Biochemist: The target is UPF0473 protein CLI_2624 from Clostridium botulinum.

Target sequence: MDNNVDTITLTDEEGKETEFEVITKLDIEDKEYVVVVPKNEEVDEAIALRIDNNDNGEEVLVPVEEDEEFNMVAEAYELLFSEE

Starting minibinder: MSEKELFNLAKKLFEELLKIYNNDPEKARKVLRFIAKKNVKSKQERKDAAIFKFILKMLYKLAKRQQ

Structure prediction before any mutation:
Amino acid sequence: MDNNVDTITLTDEEGKETEFEVITKLDIEDKEYVVVVPKNEEVDEAIALRIDNNDNGEEVLVPVEEDEEFNMVAEAYELLFSEE
Amino acid sequence: MSEKELFNLAKKLFEELLKIYNNDPEKARKVLRFIAKKNVKSKQERKDAAIFKFILKMLYKLAKRQQ
């Protein structure tokens, strides 16, 4: 697994790899999030991911799917770009 | 377009469409997603559209939360 900060690769259950470009990093209450954009044409919307650490200290990326957590990410994202 | 430019554009358009559609965030998002999808002709425009659609999702969620 390649954990390059500027580009990441996610693999689905069928072994299909999709590359993503990291466009934004957010720090919220001791948690780190990234917003990533797919590099292929099959995925046409950016995704919010949370950076977790497994028991081996390795970073893993977990999609933000819960509404409350996504709203928290959305508020931080809006604050980052609209402080005027 | 930069991410900041995309965010500011999406926010401005979303807020204007809310005014037009009686503060209906679902309608505003649907219209803007349609426009973004229709005009994608290059790799850069695809990236911009993907970011734009994500920003619309955020604006939609924030608007719904306030209703």

All structures and binding effects here are model predictions, not experimental findings.

Does the binder change Ser42Thr weaken the interaction with the target?

Structural biologist: No, the predicted interaction tightens slightly. Neither serine nor threonine at this loop position keeps a steady contact with the target, so the contacts don't explain the gain. This mutant becomes the reference, the best design so far, on which further changes are made.

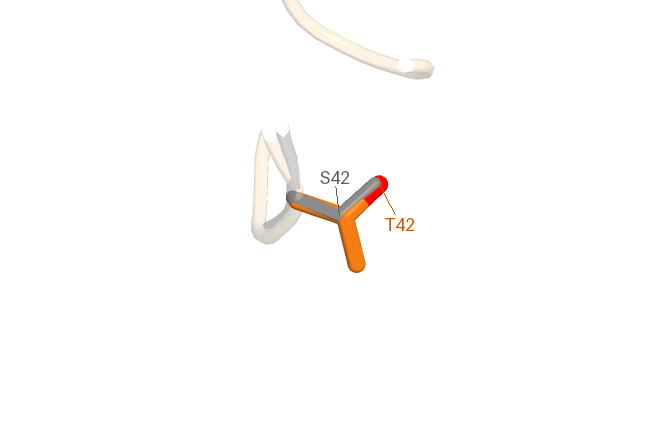
Ser42Thr, with the old side chain gray and the new one orange; target residues, blue in close-ups, are too distant to be drawn here. Dashes in these pictures mark polar contacts in a single prediction; only those that persist from model to model count as bonds in the text.

Biochemist: Does the Lys57Arg mutant bind less well than the reference?

Structural biologist: No, it is predicted to bind about as well. In helix 3, either side chain rests against the target's Phe70. Arginine adds a salt bridge to target Glu45, but with no apparent benefit, so the reference stands.

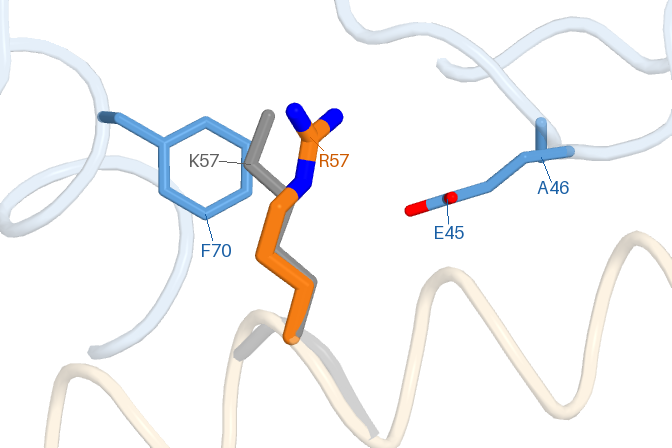
Lys57Arg with target Glu45, Ala46 and Phe70.

Biochemist: How does Phe7Tyr compare with the reference?

Structural biologist: It probably matches it, according to the model, and isn't kept. Both rings reach from helix 1 to target Tyr77, Glu78 and Phe81. Tyrosine also hydrogen-bonds to Glu78, but lost packing elsewhere, including binder Ile51 against target Val37, may offset that.

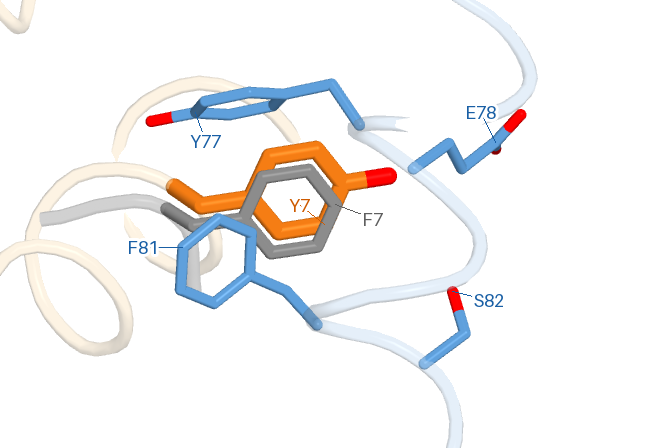
Phe7Tyr with target Tyr77, Glu78, Phe81 and Ser82.

Biochemist: Does Lys4Arg/Lys57Arg reduce affinity?

Structural biologist: No, computed affinity seems to rise slightly, and both changes enter the reference. In helix 1, Lys4 touches target Phe81 and Glu84 and hydrogen-bonds to the Glu84 backbone; Arg4 directs both its packing and its backbone hydrogen bond to Phe81. Binder position 57 stays against target Phe70. Since Lys57Arg alone is neutral, the gain may come from Arg4 or from the combination.

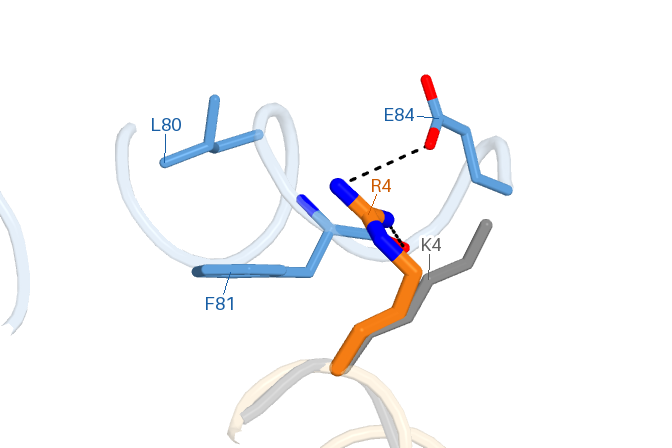
Lys4Arg with target Leu80, Phe81 and Glu84.

Biochemist: Does Arg4Trp/Ala50Arg weaken the interaction?

Structural biologist: No, the modelled interaction is essentially unaffected. Tryptophan preserves the contacts with target Phe81 and also reaches Glu83. In helix 3, Ala50 touches target Glu45 and shares a backbone hydrogen bond with target Ala46. Arginine retains these, adding a salt bridge to Glu41 and hydrogen bonds to the Asn40 and Val43 backbones in that target loop. The cost of ordering a long side chain may cancel the gains. Neither change is kept.

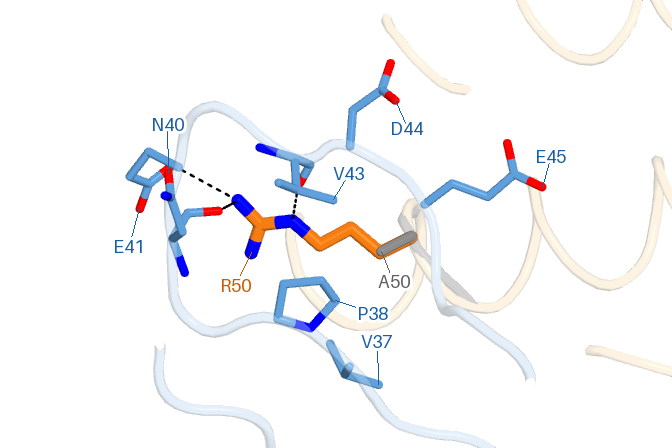
Ala50Arg with target Val37, Pro38, Asn40, Glu41, Val43, Asp44 and Glu45.

Biochemist: Does the Lys37Arg mutant bind less well?

Structural biologist: No, just as well in the prediction, so lysine stays. Neither side chain at this helix 2 position engages the target steadily. Elsewhere, binder Arg46 shifts from target Glu41 to Glu42, exchanging one acidic partner for another.

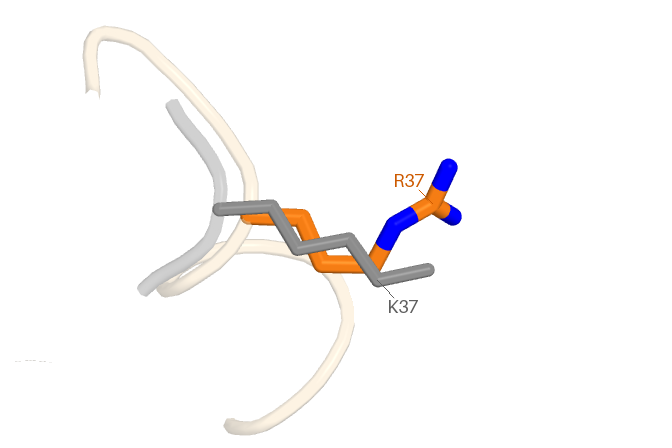
Lys37Arg, with no target residue near enough to draw.

Biochemist: How does Glu3Tyr/Arg4Phe fare against the reference?

Structural biologist: It is expected to underperform, and is dropped. In helix 1, Glu3 hydrogen-bonds to target Thr24 and Tyr77, and Arg4 to the backbone of target Phe81. The aromatic replacements maintain packing but make none of those bonds. The salt bridge from binder Lys11 to target Glu78 also goes. Losing polar anchors is a plausible cause, though neither change is isolated.

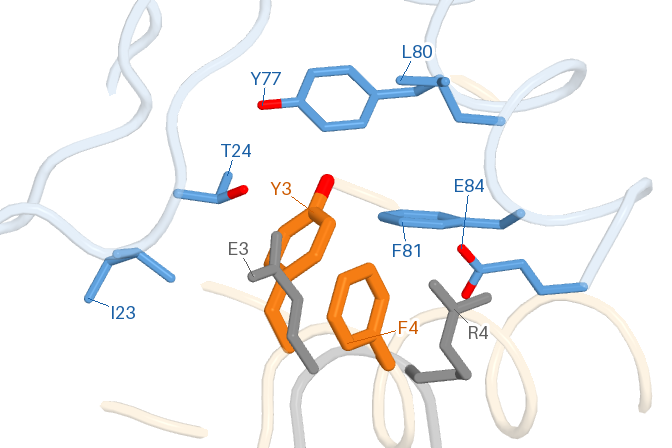
Glu3Tyr/Arg4Phe with target Ile23, Thr24, Tyr77, Leu80, Phe81 and Glu84.

Biochemist: Does Arg4Leu/Lys47Phe lower affinity?

Structural biologist: No, predicted affinity seems steady, and the reference stands. Leucine still lies against target Phe81, without the backbone hydrogen bond. In helix 3, Phe47 trades lysine's salt bridge with target Glu21 for packing against Glu21 and Val37. Neither polar link looks essential, which hints that Glu3 is the costlier loss in the previous mutant.

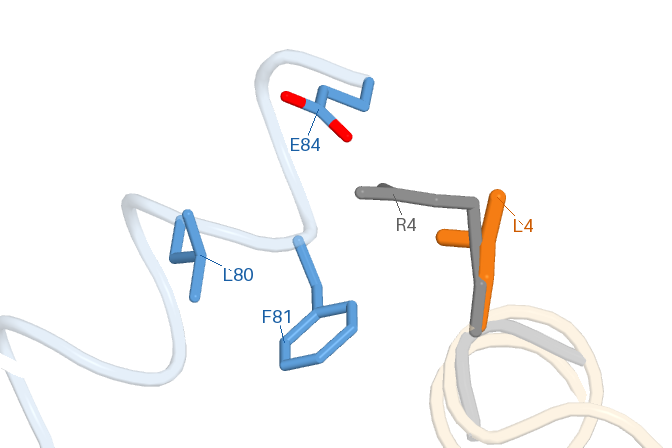
Arg4Leu with target Leu80, Phe81 and Glu84.

Biochemist: Does Phe7Val/Ala50His weaken the interaction?

Structural biologist: Yes, the modelled interaction weakens, so neither is kept. Binder Phe7 spans target Tyr77, Glu78, Phe81 and Ser82, whereas the smaller valine reaches only the two aromatics. His50 adds contacts with target Val37 and Asp44. Because position 50 accommodates arginine in another pairing, the missing ring is the likelier cause, but histidine can't be excluded.

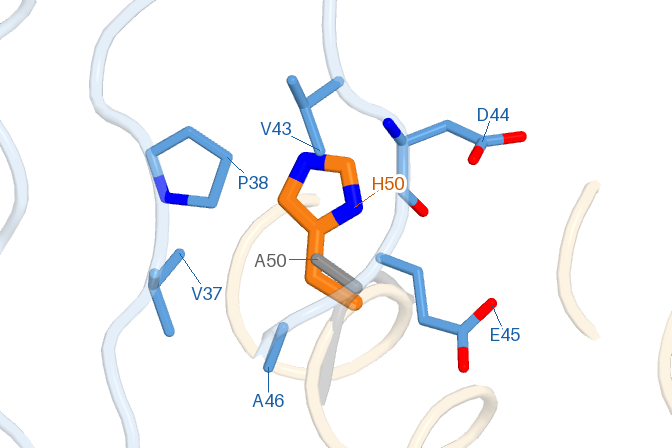
Ala50His with target Val37, Pro38, Val43, Asp44, Glu45 and Ala46.

Biochemist: Does the Met1Pro/Lys53Ile mutant bind less well than the reference?

Structural biologist: No, it is predicted to bind better, and both changes carry forward. The binder's first residue has no lasting target contact either way. In helix 3, Ile53 gives up lysine's salt bridge to target Asp44 but still leans on Glu45. Binder Arg33 switches from Glu45 to Asp44, and binder Lys37 pairs with Asp44 too. Isoleucine may supply nonpolar packing while helix 2 balances the charge, although proline's share can't be separated.

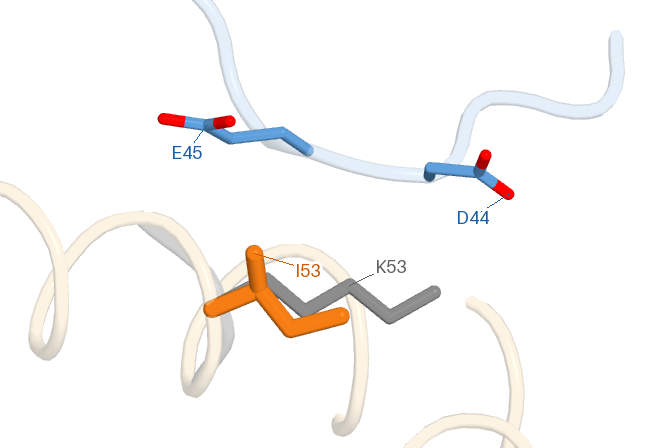
Lys53Ile with target Asp44 and Glu45.

Biochemist: Evaluate Met58Val against the reference.

Structural biologist: It probably outperforms it, by the model's estimate, and becomes the new reference. Methionine in helix 3 contacts target Phe70, Ala74 and Tyr77; valine touches only the last two. A compact hydrophobic side chain may sit more comfortably opposite the small Ala74, and has less flexibility to lose on binding.

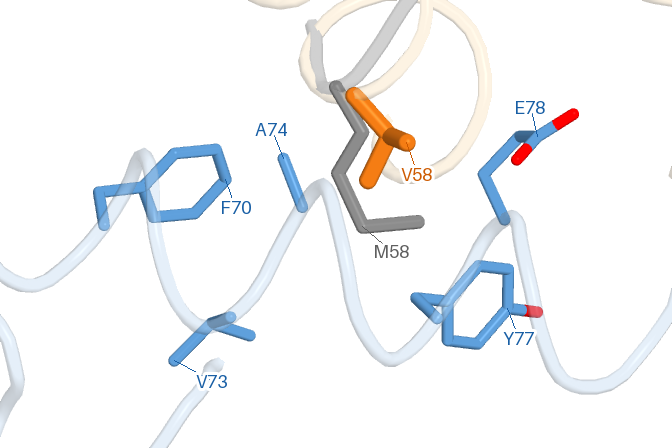
Met58Val with target Phe70, Val73, Ala74, Tyr77 and Glu78.

Biochemist: Does Lys37Arg reduce affinity in this background?

Structural biologist: No, computed affinity seems unchanged. Binder Lys37 now forms a salt bridge with target Asp44, which arginine only grazes. That bridge alone therefore seems to contribute little. Lysine is retained.

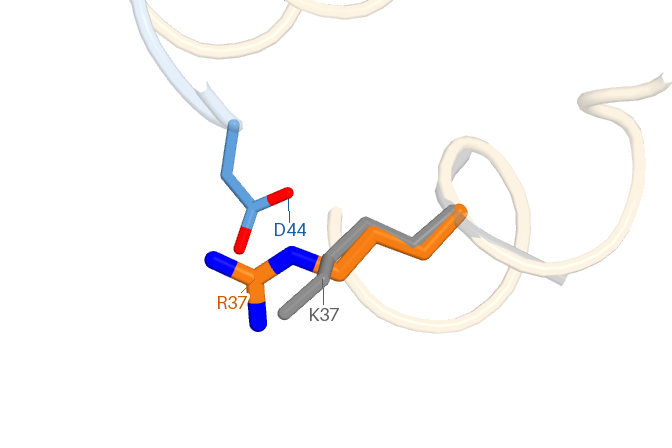
Lys37Arg with target Asp44.

Biochemist: Does Glu15Asp/Arg46Lys loosen the interaction?

Structural biologist: No, the predicted interaction is much the same, and neither is adopted. Position 15 in helix 1 has no steady target partner with either acid. In helix 3, Arg46 forms salt bridges with target Glu42 and Asp44, while lysine keeps only Glu42. Binder Arg33 picks up Asp44, perhaps compensating.

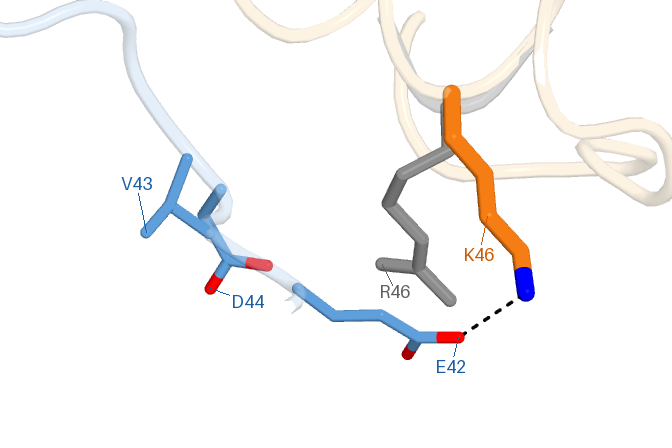
Arg46Lys with target Glu42, Val43 and Asp44.

Biochemist: Does the Val58Phe/Arg65Asn mutant bind less well?

Structural biologist: Yes, far less well in the prediction, so it is discarded. Phe58 retains target Ala74 and gains Phe70 and Glu75, but loses Tyr77. Further along helix 3, Asn65 lacks arginine's salt bridge to target Glu75 and only brushes Asn71. Binder Glu3 also loses its hydrogen bonds to target Thr24 and Tyr77, suggesting that the whole binder shifts. This pair alone can't tell us which change is responsible.

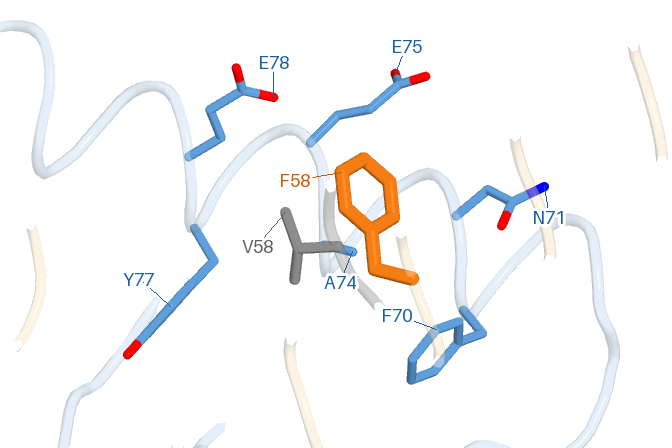
Val58Phe with target Phe70, Asn71, Ala74, Glu75, Tyr77 and Glu78.

Biochemist: How does Val58Tyr alone compare with the reference?

Structural biologist: It is expected to underperform by a large margin, so valine stays. Tyrosine touches target Asn71, Ala74 and Glu75 but not Tyr77, and binder Glu3 again loses both hydrogen bonds and its contact with target Ile23. A large ring at 58 thus produces this pattern even with binder Arg65 intact, probably by prying the binder out of its seat against the target helix.

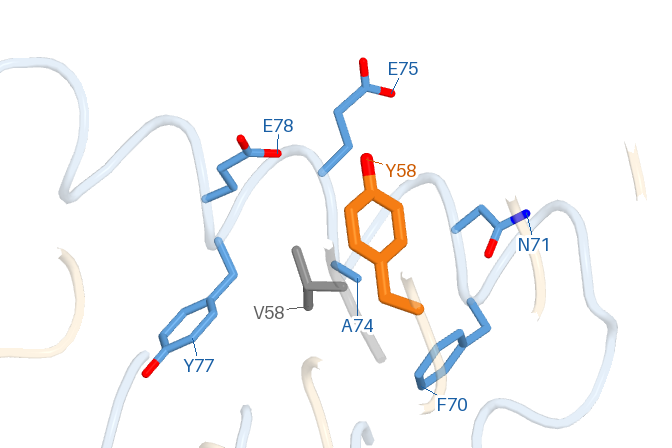
Val58Tyr with target Phe70, Asn71, Ala74, Glu75, Tyr77 and Glu78.

Biochemist: Does Lys37Arg/Leu59Phe reduce affinity?

Structural biologist: No, modelled affinity seems steady, and neither is kept. Here arginine preserves the salt bridge to target Asp44. In helix 3, Leu59 has no consistent target contact, and phenylalanine merely skims Glu78, whose salt bridge to binder Lys11 disappears. The larger ring appears to add little useful surface.

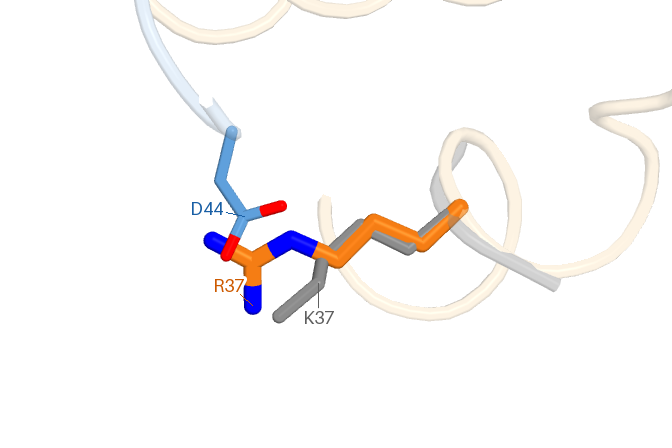
Lys37Arg with target Asp44.

Biochemist: Which design is best overall?

Structural biologist: The one carrying Met1Pro/Lys4Arg/Ser42Thr/Lys53Ile/Lys57Arg/Met58Val. It is predicted to bind far better than the starting design, with a confidently modelled interface.

Final sequence: PSERELFNLAKKLFEELLKIYNNDPEKARKVLRFIAKKNVKTKQERKDAAIFIFILRVLYKLAKRQQ

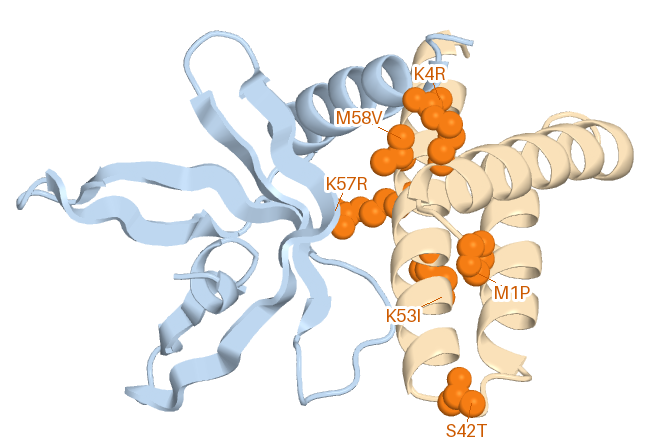
The final complex, with the target pale blue, the binder pale orange and side chains that differ from the start as orange spheres.

Biochemist: What does this target want from a binder?

Structural biologist: The predictions favor a closely fitting hydrophobic core on helix 3. Binder Phe54 lies among target Val35, Ala46, Ala48, Phe70 and Tyr77, supported by binder Ile51, Ile55 and Leu62, though none of these is varied. The clearest preference is at position 58, opposite target Ala74 and Tyr77, where compact valine beats methionine.

On helix 1, they favor Glu3 for hydrogen bonds to target Thr24 and Tyr77, and an aromatic ring at position 7 against target Tyr77, Glu78 and Phe81, both inferred from paired changes. Position 4 seems to accept several side chains that cover target Phe81.

Around the core, basic residues meet the target's acids: binder Lys37, Arg46 and Arg57 face the loop bearing Glu42, Asp44 and Glu45, while binder Lys61 and Arg65 pair with target Asp67 and Glu75. Individual salt bridges to that loop seem exchangeable, and isoleucine at 53 is favored over lysine, at least alongside Pro1.

The predictions argue against a bulky aromatic at 58, and more tentatively against removing the hydrogen bonds at 3 or shrinking the ring at 7. Extra contacts at the rim appear to matter less than a core that sits well.